Researcher: The target is a putative acyl-CoA thioester hydrolase from Pseudomonadota: MPAESEIRTIELILPEQANHYGTLFGGHALALMAKSAFVAAVRHADCAVVMARSDRVDFATPIRVGEMLELVARVARTGRSSMTVEVEATARSIGGAGARTALSGRFEMVAVDGQGRPRAVGTEVS

The starting design is a 68-residue minibinder: SREEFKELFKEFLKSQSDLPKKNPKKFEKFLKSDEFEKQFDKFYKLMKNGDYEELRKFLKELKKLINQ

In silico complex, binder last:
């Protein structure tokens, strides 16, 4: 079976992750997205990975303490040793009108061997 | 809605612990139980009130309960 390349995680935003106005720090939001992308890439490649770059990171709306953040990371494209992982995060507040897109980003991940050198993603059975 | 938030809470519990891997049948049975409904109701109330200190304590105790 081909590996499922989508990871879904739920985070609860607590006060220690936010500024004094109750808004999630942008750096922490980026870290959550990057973590999700990393997990998706590791599952897809079944080996160690490193992040080569991030692209098109969008902090569309503020995320507040007490909101739940659903992060979905999906390997959208696979090269020889590389993977493009797209991450989208939706926020939901209690009593709110519903989910809203709050974060998005694209992350380039590279599969590596024990020495940190790029290696091929996946194994073809042929 | 409250129902959508409940589904998020189920997924939150899945993503925040190793219990589903350790005993998936027990975890799924818990999600369908009256005990789960009681725990979600308490979680929901704490979230609405913004009682983050109590919420932290609640989540810690819930993790212990699920691991039994």
């Amino acid at each position: 079976m081909p590996a499922e390349s989508e990871i879904r995680t739920i985070e609860l935003i607590l006060p220690e992750q936010a500024n004094h106005y109750g808004t999630l720090f942008g750096g922490h939001a980026l870290a959550l997205m990057a973590k999700s992308a990393f997990v998706a890439a590791v599952r897809h490649a079944d080996c160690a990975v490193v992040m080569a770059r991030s692209d098109r990171v969008d902090f569309a709306t503020p995320i507040r303490v007490g909101e739940m953040l659903e992060l979905v990371a999906r390997v959208a494209r696979t090269g020889r040793s590389s993977m493009t992982v797209e991450v989208e995060a939706t926020a939901r507040s209690i009593g709110g009108a519903g989910a809203r897109t709050a974060l998005s980003g694209r992350f380039e991940m590279v599969a590596v061997d024990g020495q940190g050198r790029p290696r091929a993603v996946g194994t073809e059975v042929s | 809605s409250r129902e959508e938030f409940k589904e998020l809470f189920k997924e939150f519990l899945k993503s925040q612990s190793d219990l589903p891997k350790k005993n998936p049948k027990k975890f799924e049975k818990f999600l369908k139980s009256d005990e789960f409904e009681k725990q979600f109701d308490k979680f929901y109330k704490l979230m609405k009130n913004g009682d983050y200190e109590e919420l932290r304590k609640f989540l810690k105790e819930l993790k212990k309960l699920i691991n039994q």

Where do they meet?

Modeller: The binder's helices lie across target strands and adjoining loops. Helix 1 follows the target strand from Arg8 to Leu12, hydrogen-bonding to its backbone, and together with helix 4 covers a patch formed by target Met68, Arg92 and Ile94. Helix 5 reaches target Pro15, Val65 and Gly66. Every structure and outcome here is a computed prediction, with no experiment behind it.

Researcher: What happens with Gln16→Ser and Met47→Ile together in the binder?

Modeller: That mutant ranks about level with the start, which remains the running best. Ser16 lacks glutamine's hydrogen bond to the backbone of target Ile10, and binder Ser15 also lets go of that strand. In helix 4, Ile47 keeps target Gly66 but trades Leu12 for Ile94, while binder Phe43 picks up Leu12. The gains may offset the losses, but the swaps cannot be judged separately.

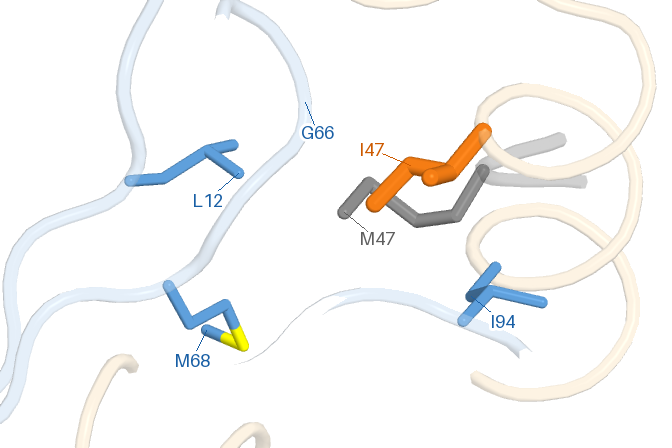
Met47→Ile, with the old side chain gray, the new one orange, and target Leu12, Gly66, Met68 and Ile94 blue. Throughout, dashed lines are the polar contacts of just the one model drawn; the text follows the consensus of the predictions, so the two can differ.

Researcher: And Tyr52→Val, in helix 5?

Modeller: It ranks lower. Tyrosine rests against target Pro15, Val65 and Gly66, whereas valine misses Gly66, and some helix 1 contacts go too. The large ring probably spans this surface better than a short, branched side chain.

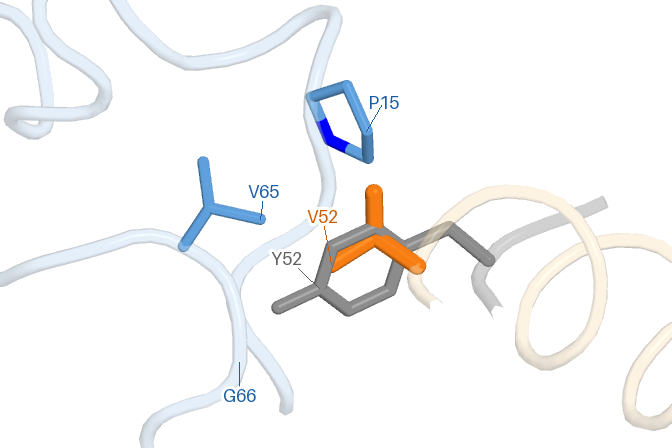
Tyr52→Val beside target Pro15, Val65 and Gly66.

Researcher: What about Phe5→Tyr with Glu11→Asp, both in helix 1?

Modeller: The ranking hardly moves, so neither is kept. Tyr5 retains target Met68 and Ile94 but loses Arg92, and Asp11 preserves the salt bridge to target Arg8. Keeping a ring and a negative charge may be why the pair is tolerated.

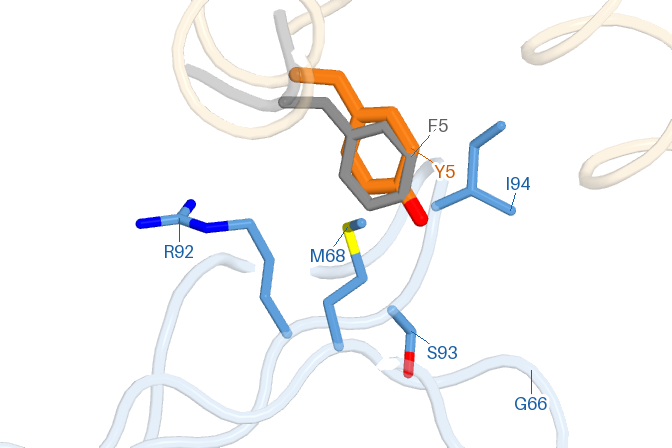
Phe5→Tyr with target Met68, Arg92 and Ile94.

Researcher: How does Gln16→His fare?

Modeller: It ranks higher and becomes the running best. Histidine keeps the hydrogen bond to the backbone of target Ile10 and adds one to target Glu11, a plausible source of the gain, since its ring nitrogens can donate or accept such bonds. Elsewhere, binder Phe5 gains target Ser93, while binder Ser15 loses target Thr9.

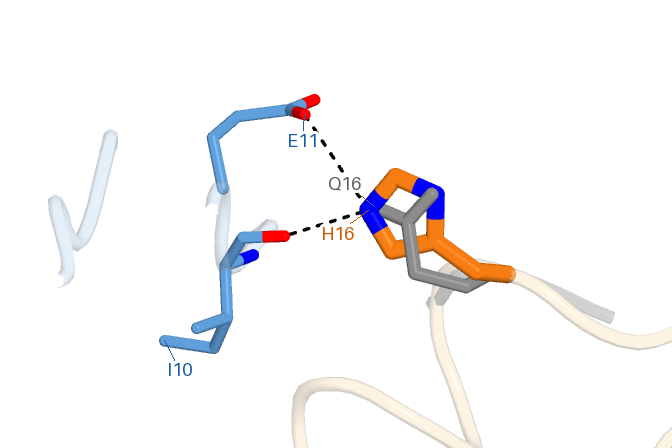
Gln16→His beside target Ile10 and Glu11.

Researcher: With His16 in place, what does Phe12→Tyr do?

Modeller: The result is roughly a tie, and Phe12 stays. From helix 1, either ring touches target Ile10, Glu11, Leu12 and Met68, and the added hydroxyl finds no new partner.

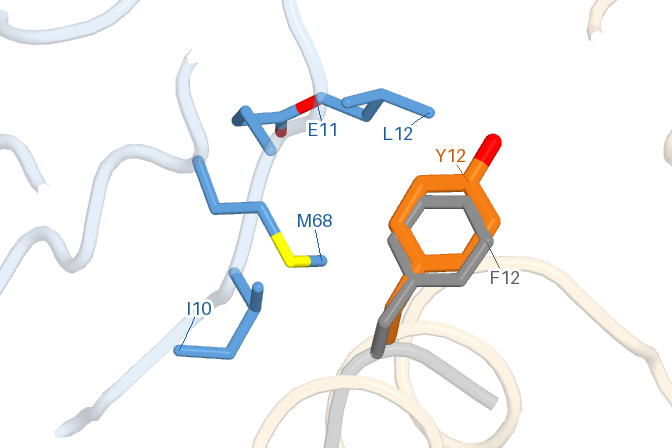
Phe12→Tyr among target Ile10, Glu11, Leu12 and Met68.

Researcher: And Leu59→Gly, in helix 5?

Modeller: This mutant ranks far lower. Leucine only grazes target Leu12, and glycine only grazes target Leu14, so direct contact explains little. Contacts shift elsewhere, with binder Leu8 losing target Arg92 and binder Phe12 losing target Met68. Glycine favors helices poorly and removes nonpolar bulk, so it may unsettle the binder's own fold.

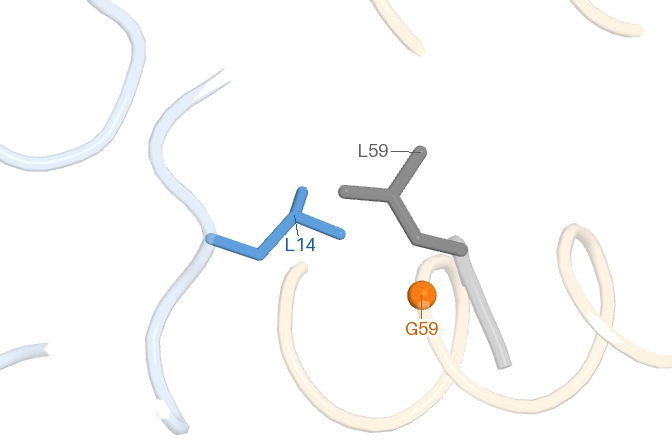
Leu59→Gly near target Leu14, with the old binder overlaid on the new pose.

Researcher: What comes of Leu8→Ala, in helix 1?

Modeller: It falls far below the running best. Leucine lies against target Met68 and Arg92, but with alanine the binder cannot be placed reliably. A lone methyl group probably leaves too much of that space empty.

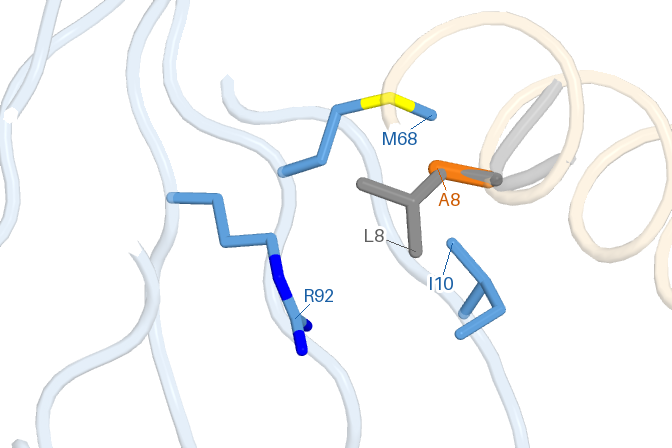
Leu8→Ala overlaid on the earlier pose, with target Ile10, Met68 and Arg92.

Researcher: Suppose Leu8→Ala comes with Lys48→Glu?

Modeller: That also ranks far lower. Lys48, in helix 4, normally leans on target Ile94, and the mutant has no dependable placement. Since the alanine alone causes a large drop, this says little about Glu48.

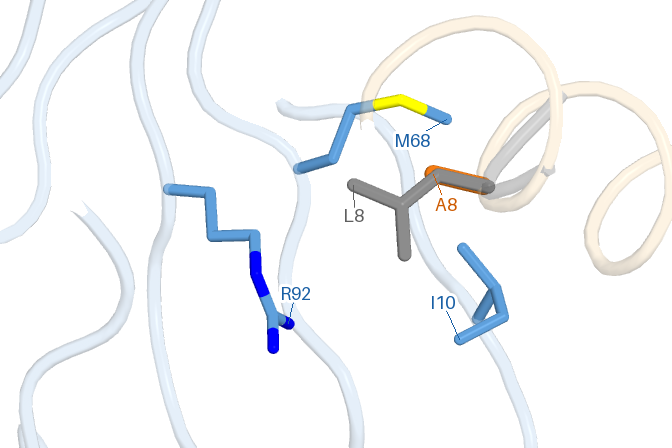
Leu8→Ala from the paired swaps, overlaid on the earlier pose beside target Ile10, Met68 and Arg92.

Researcher: How about Phe5→Leu with Tyr52→Val?

Modeller: Together they rank much lower. Phe5 covers target Met68, Arg92, Ser93 and Ile94, while Tyr52 covers the patch around target Pro15. Without those rings, the binder's position is uncertain. Val52 already lowered the starting design, and leucine's share is unknown.

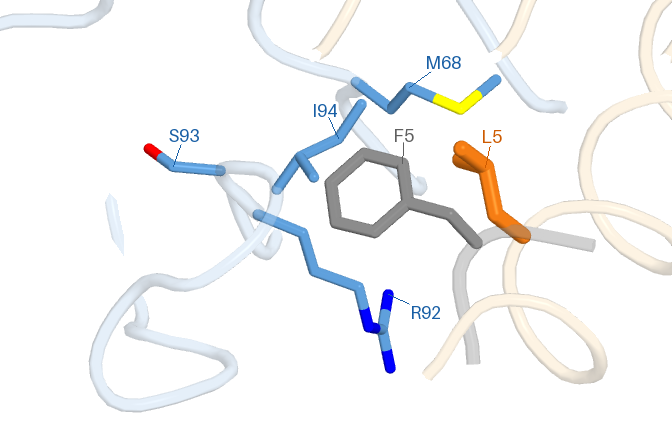
Phe5→Leu with target Met68, Arg92, Ser93 and Ile94.

Researcher: What does Lys63→Ile do, in helix 5?

Modeller: It ranks higher and joins His16 in the running best. Neither side chain makes lasting contact with the target, although binder Arg56 now touches target Leu14. The effect may come through the binder's own packing, but the contacts do not settle it.

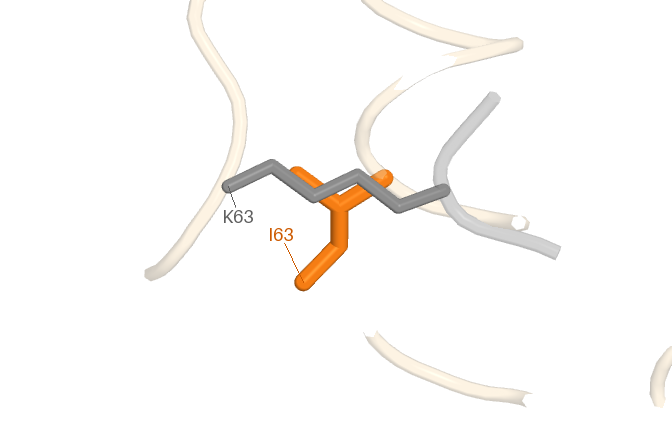
Lys63→Ile, with no target residue near enough to draw.

Researcher: And His16→Arg?

Modeller: Arginine ranks lower, so histidine stays. The hydrogen bond to target Glu11 becomes a salt bridge, and Arg16 also bonds to the backbone of target Ile10. However, binder Glu4 and Glu11 lose their salt bridges to target Arg92 and Arg8, respectively. Accommodating the longer side chain may cost more along helix 1 than it gains locally.

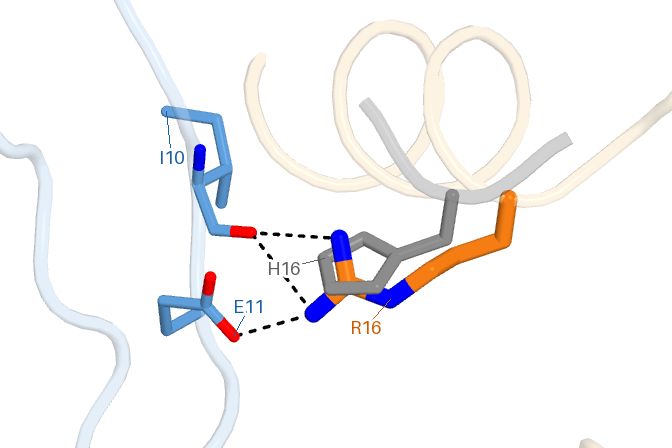
His16→Arg beside target Ile10 and Glu11.

Researcher: What about its neighbor, Ser15→Asn?

Modeller: This one ranks higher and is carried forward. Asparagine keeps serine's hydrogen bond to the backbone of target Ile10 and also rests on target Thr9. Its longer, amide-tipped side chain seems to suit the strand, even though binder Phe12 loses target Leu12 and Met68.

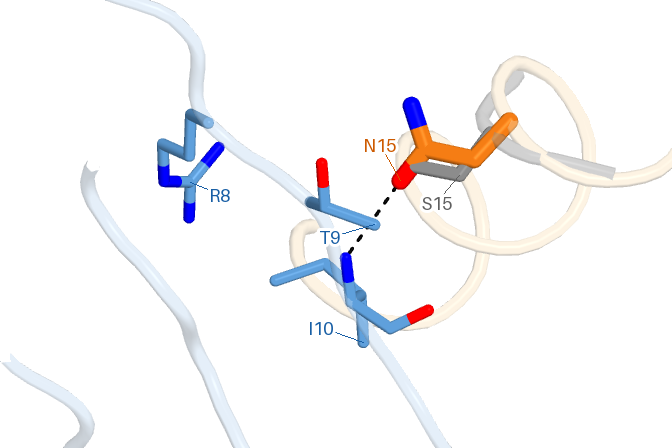
Ser15→Asn along target Arg8, Thr9 and Ile10.

Researcher: How do Phe5→Met and Tyr52→Ser fare together?

Modeller: They rank far lower. The rings that covered the patches around target Met68 and Pro15 are gone, and no trustworthy arrangement emerges. Flexible methionine and small, polar serine may be poor substitutes for broad aromatic faces, though their effects cannot be separated.

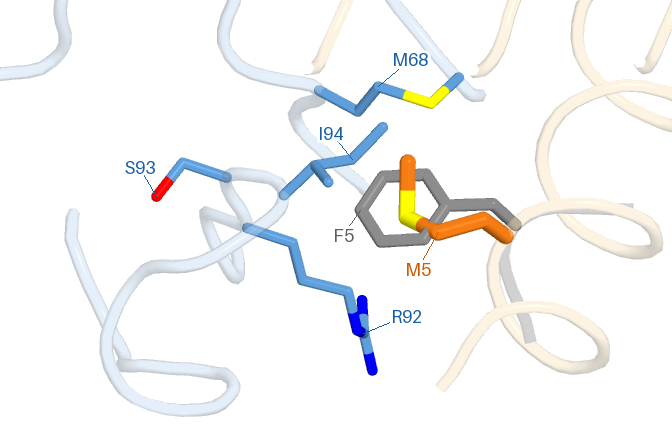
Phe5→Met with target Met68, Arg92, Ser93 and Ile94.

Researcher: And Met47→Leu with Glu53→Asp?

Modeller: The pair ranks higher, and both enter the running best. Met47 touches target Leu12 and Ile94, whereas Leu47 meets target Gly66, Met68 and Ile94. In helix 5, Glu53 just brushes target Pro15, and Asp53 has no persistent partner. Binder Glu4 also settles against target Arg92. Leucine may fit the nonpolar patch better, but neither swap can take the credit alone.

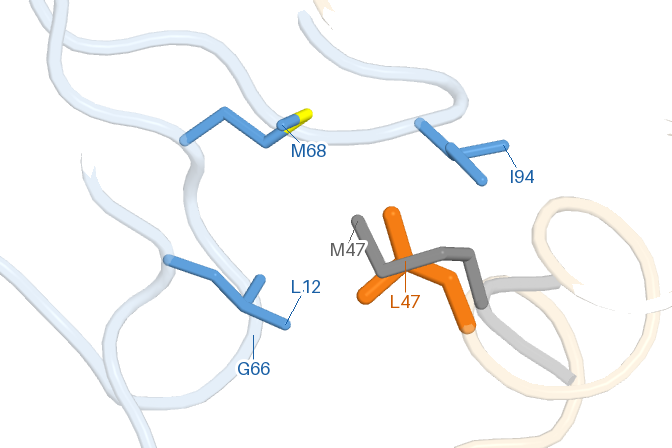
Met47→Leu among target Leu12, Gly66, Met68 and Ile94.

Researcher: What happens with Tyr52→Asp?

Modeller: A much lower ranking follows. Tyrosine by now spans target Leu14, Pro15, Val65 and Gly66, and with aspartate the predicted complex is unreliable. A short, charged side chain probably suits this nonpolar surface poorly, and the earlier valine result suggests that size matters too.

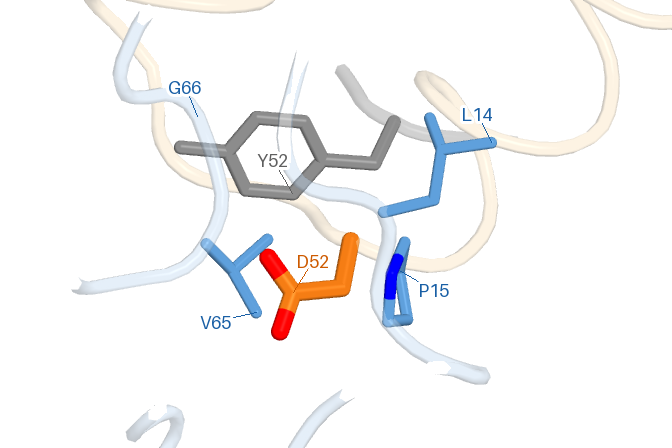
Tyr52→Asp with target Leu14, Pro15, Val65 and Gly66.

Researcher: And Glu11→Tyr with Phe12→Ile?

Modeller: That mutant ranks far lower. Both original residues touch target Ile10, and binder Glu11 pairs with target Arg8. The mutant's placement is too uncertain to read new contacts. The lost charge, the reshaped packing or both could be responsible.

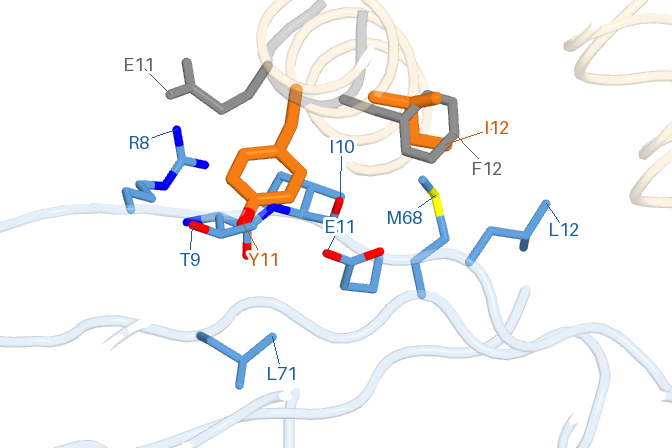
Glu11→Tyr and Phe12→Ile overlaid on the earlier pose, with target Arg8 through Leu12, Met68 and Leu71.

Researcher: Which design comes out best overall?

Modeller: The one carrying Ser15→Asn, Gln16→His, Met47→Leu, Glu53→Asp and Lys63→Ile. It ranks far higher than the start, and its interface is confidently predicted. Its sequence is: SREEFKELFKEFLKNHSDLPKKNPKKFEKFLKSDEFEKQFDKFYKLLKNGDYDELRKFLKELIKLINQ

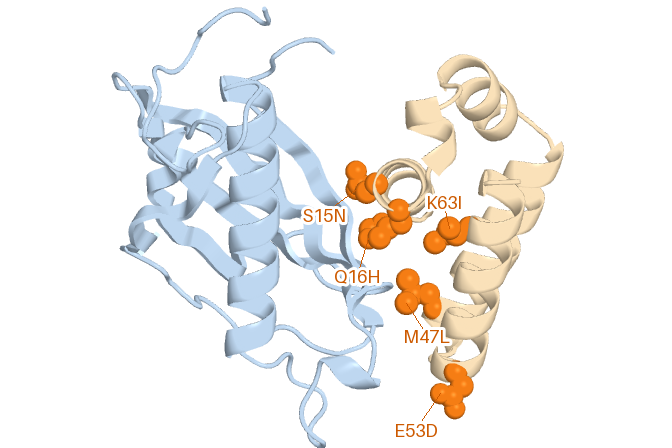
The final complex, with the target pale blue, the binder pale orange and side chains that differ from the start as orange spheres.

Researcher: So what does this target want from a binder?

Modeller: The predictions favor broad nonpolar coverage. That means an aromatic ring at binder position 5 over target Met68, Arg92 and Ile94, leucine at 8 against target Ile10 and Met68, and tyrosine at 52 across target Leu14, Pro15, Val65 and Gly66. Binder Phe12, Phe43, Tyr44, Leu47 and Leu55 extend that surface, with Leu47 favored in combination with Asp53.

Along the strand, they favor medium-sized hydrogen-bonding side chains: binder Asn15 for the backbone of target Arg8 and Ile10, and binder His16 for target Glu11. Complementary charges accompany these, with binder Glu4, Glu11 and Arg56 facing target Arg92, Arg8 and Glu16, respectively. Away from the interface, isoleucine is preferred to lysine at binder position 63.

The predictions argue against shrinking binder Leu8 or Tyr52, replacing the rings at 5 and 52 together, combining Tyr11 with Ile12, or putting arginine at 16 or glycine at 59.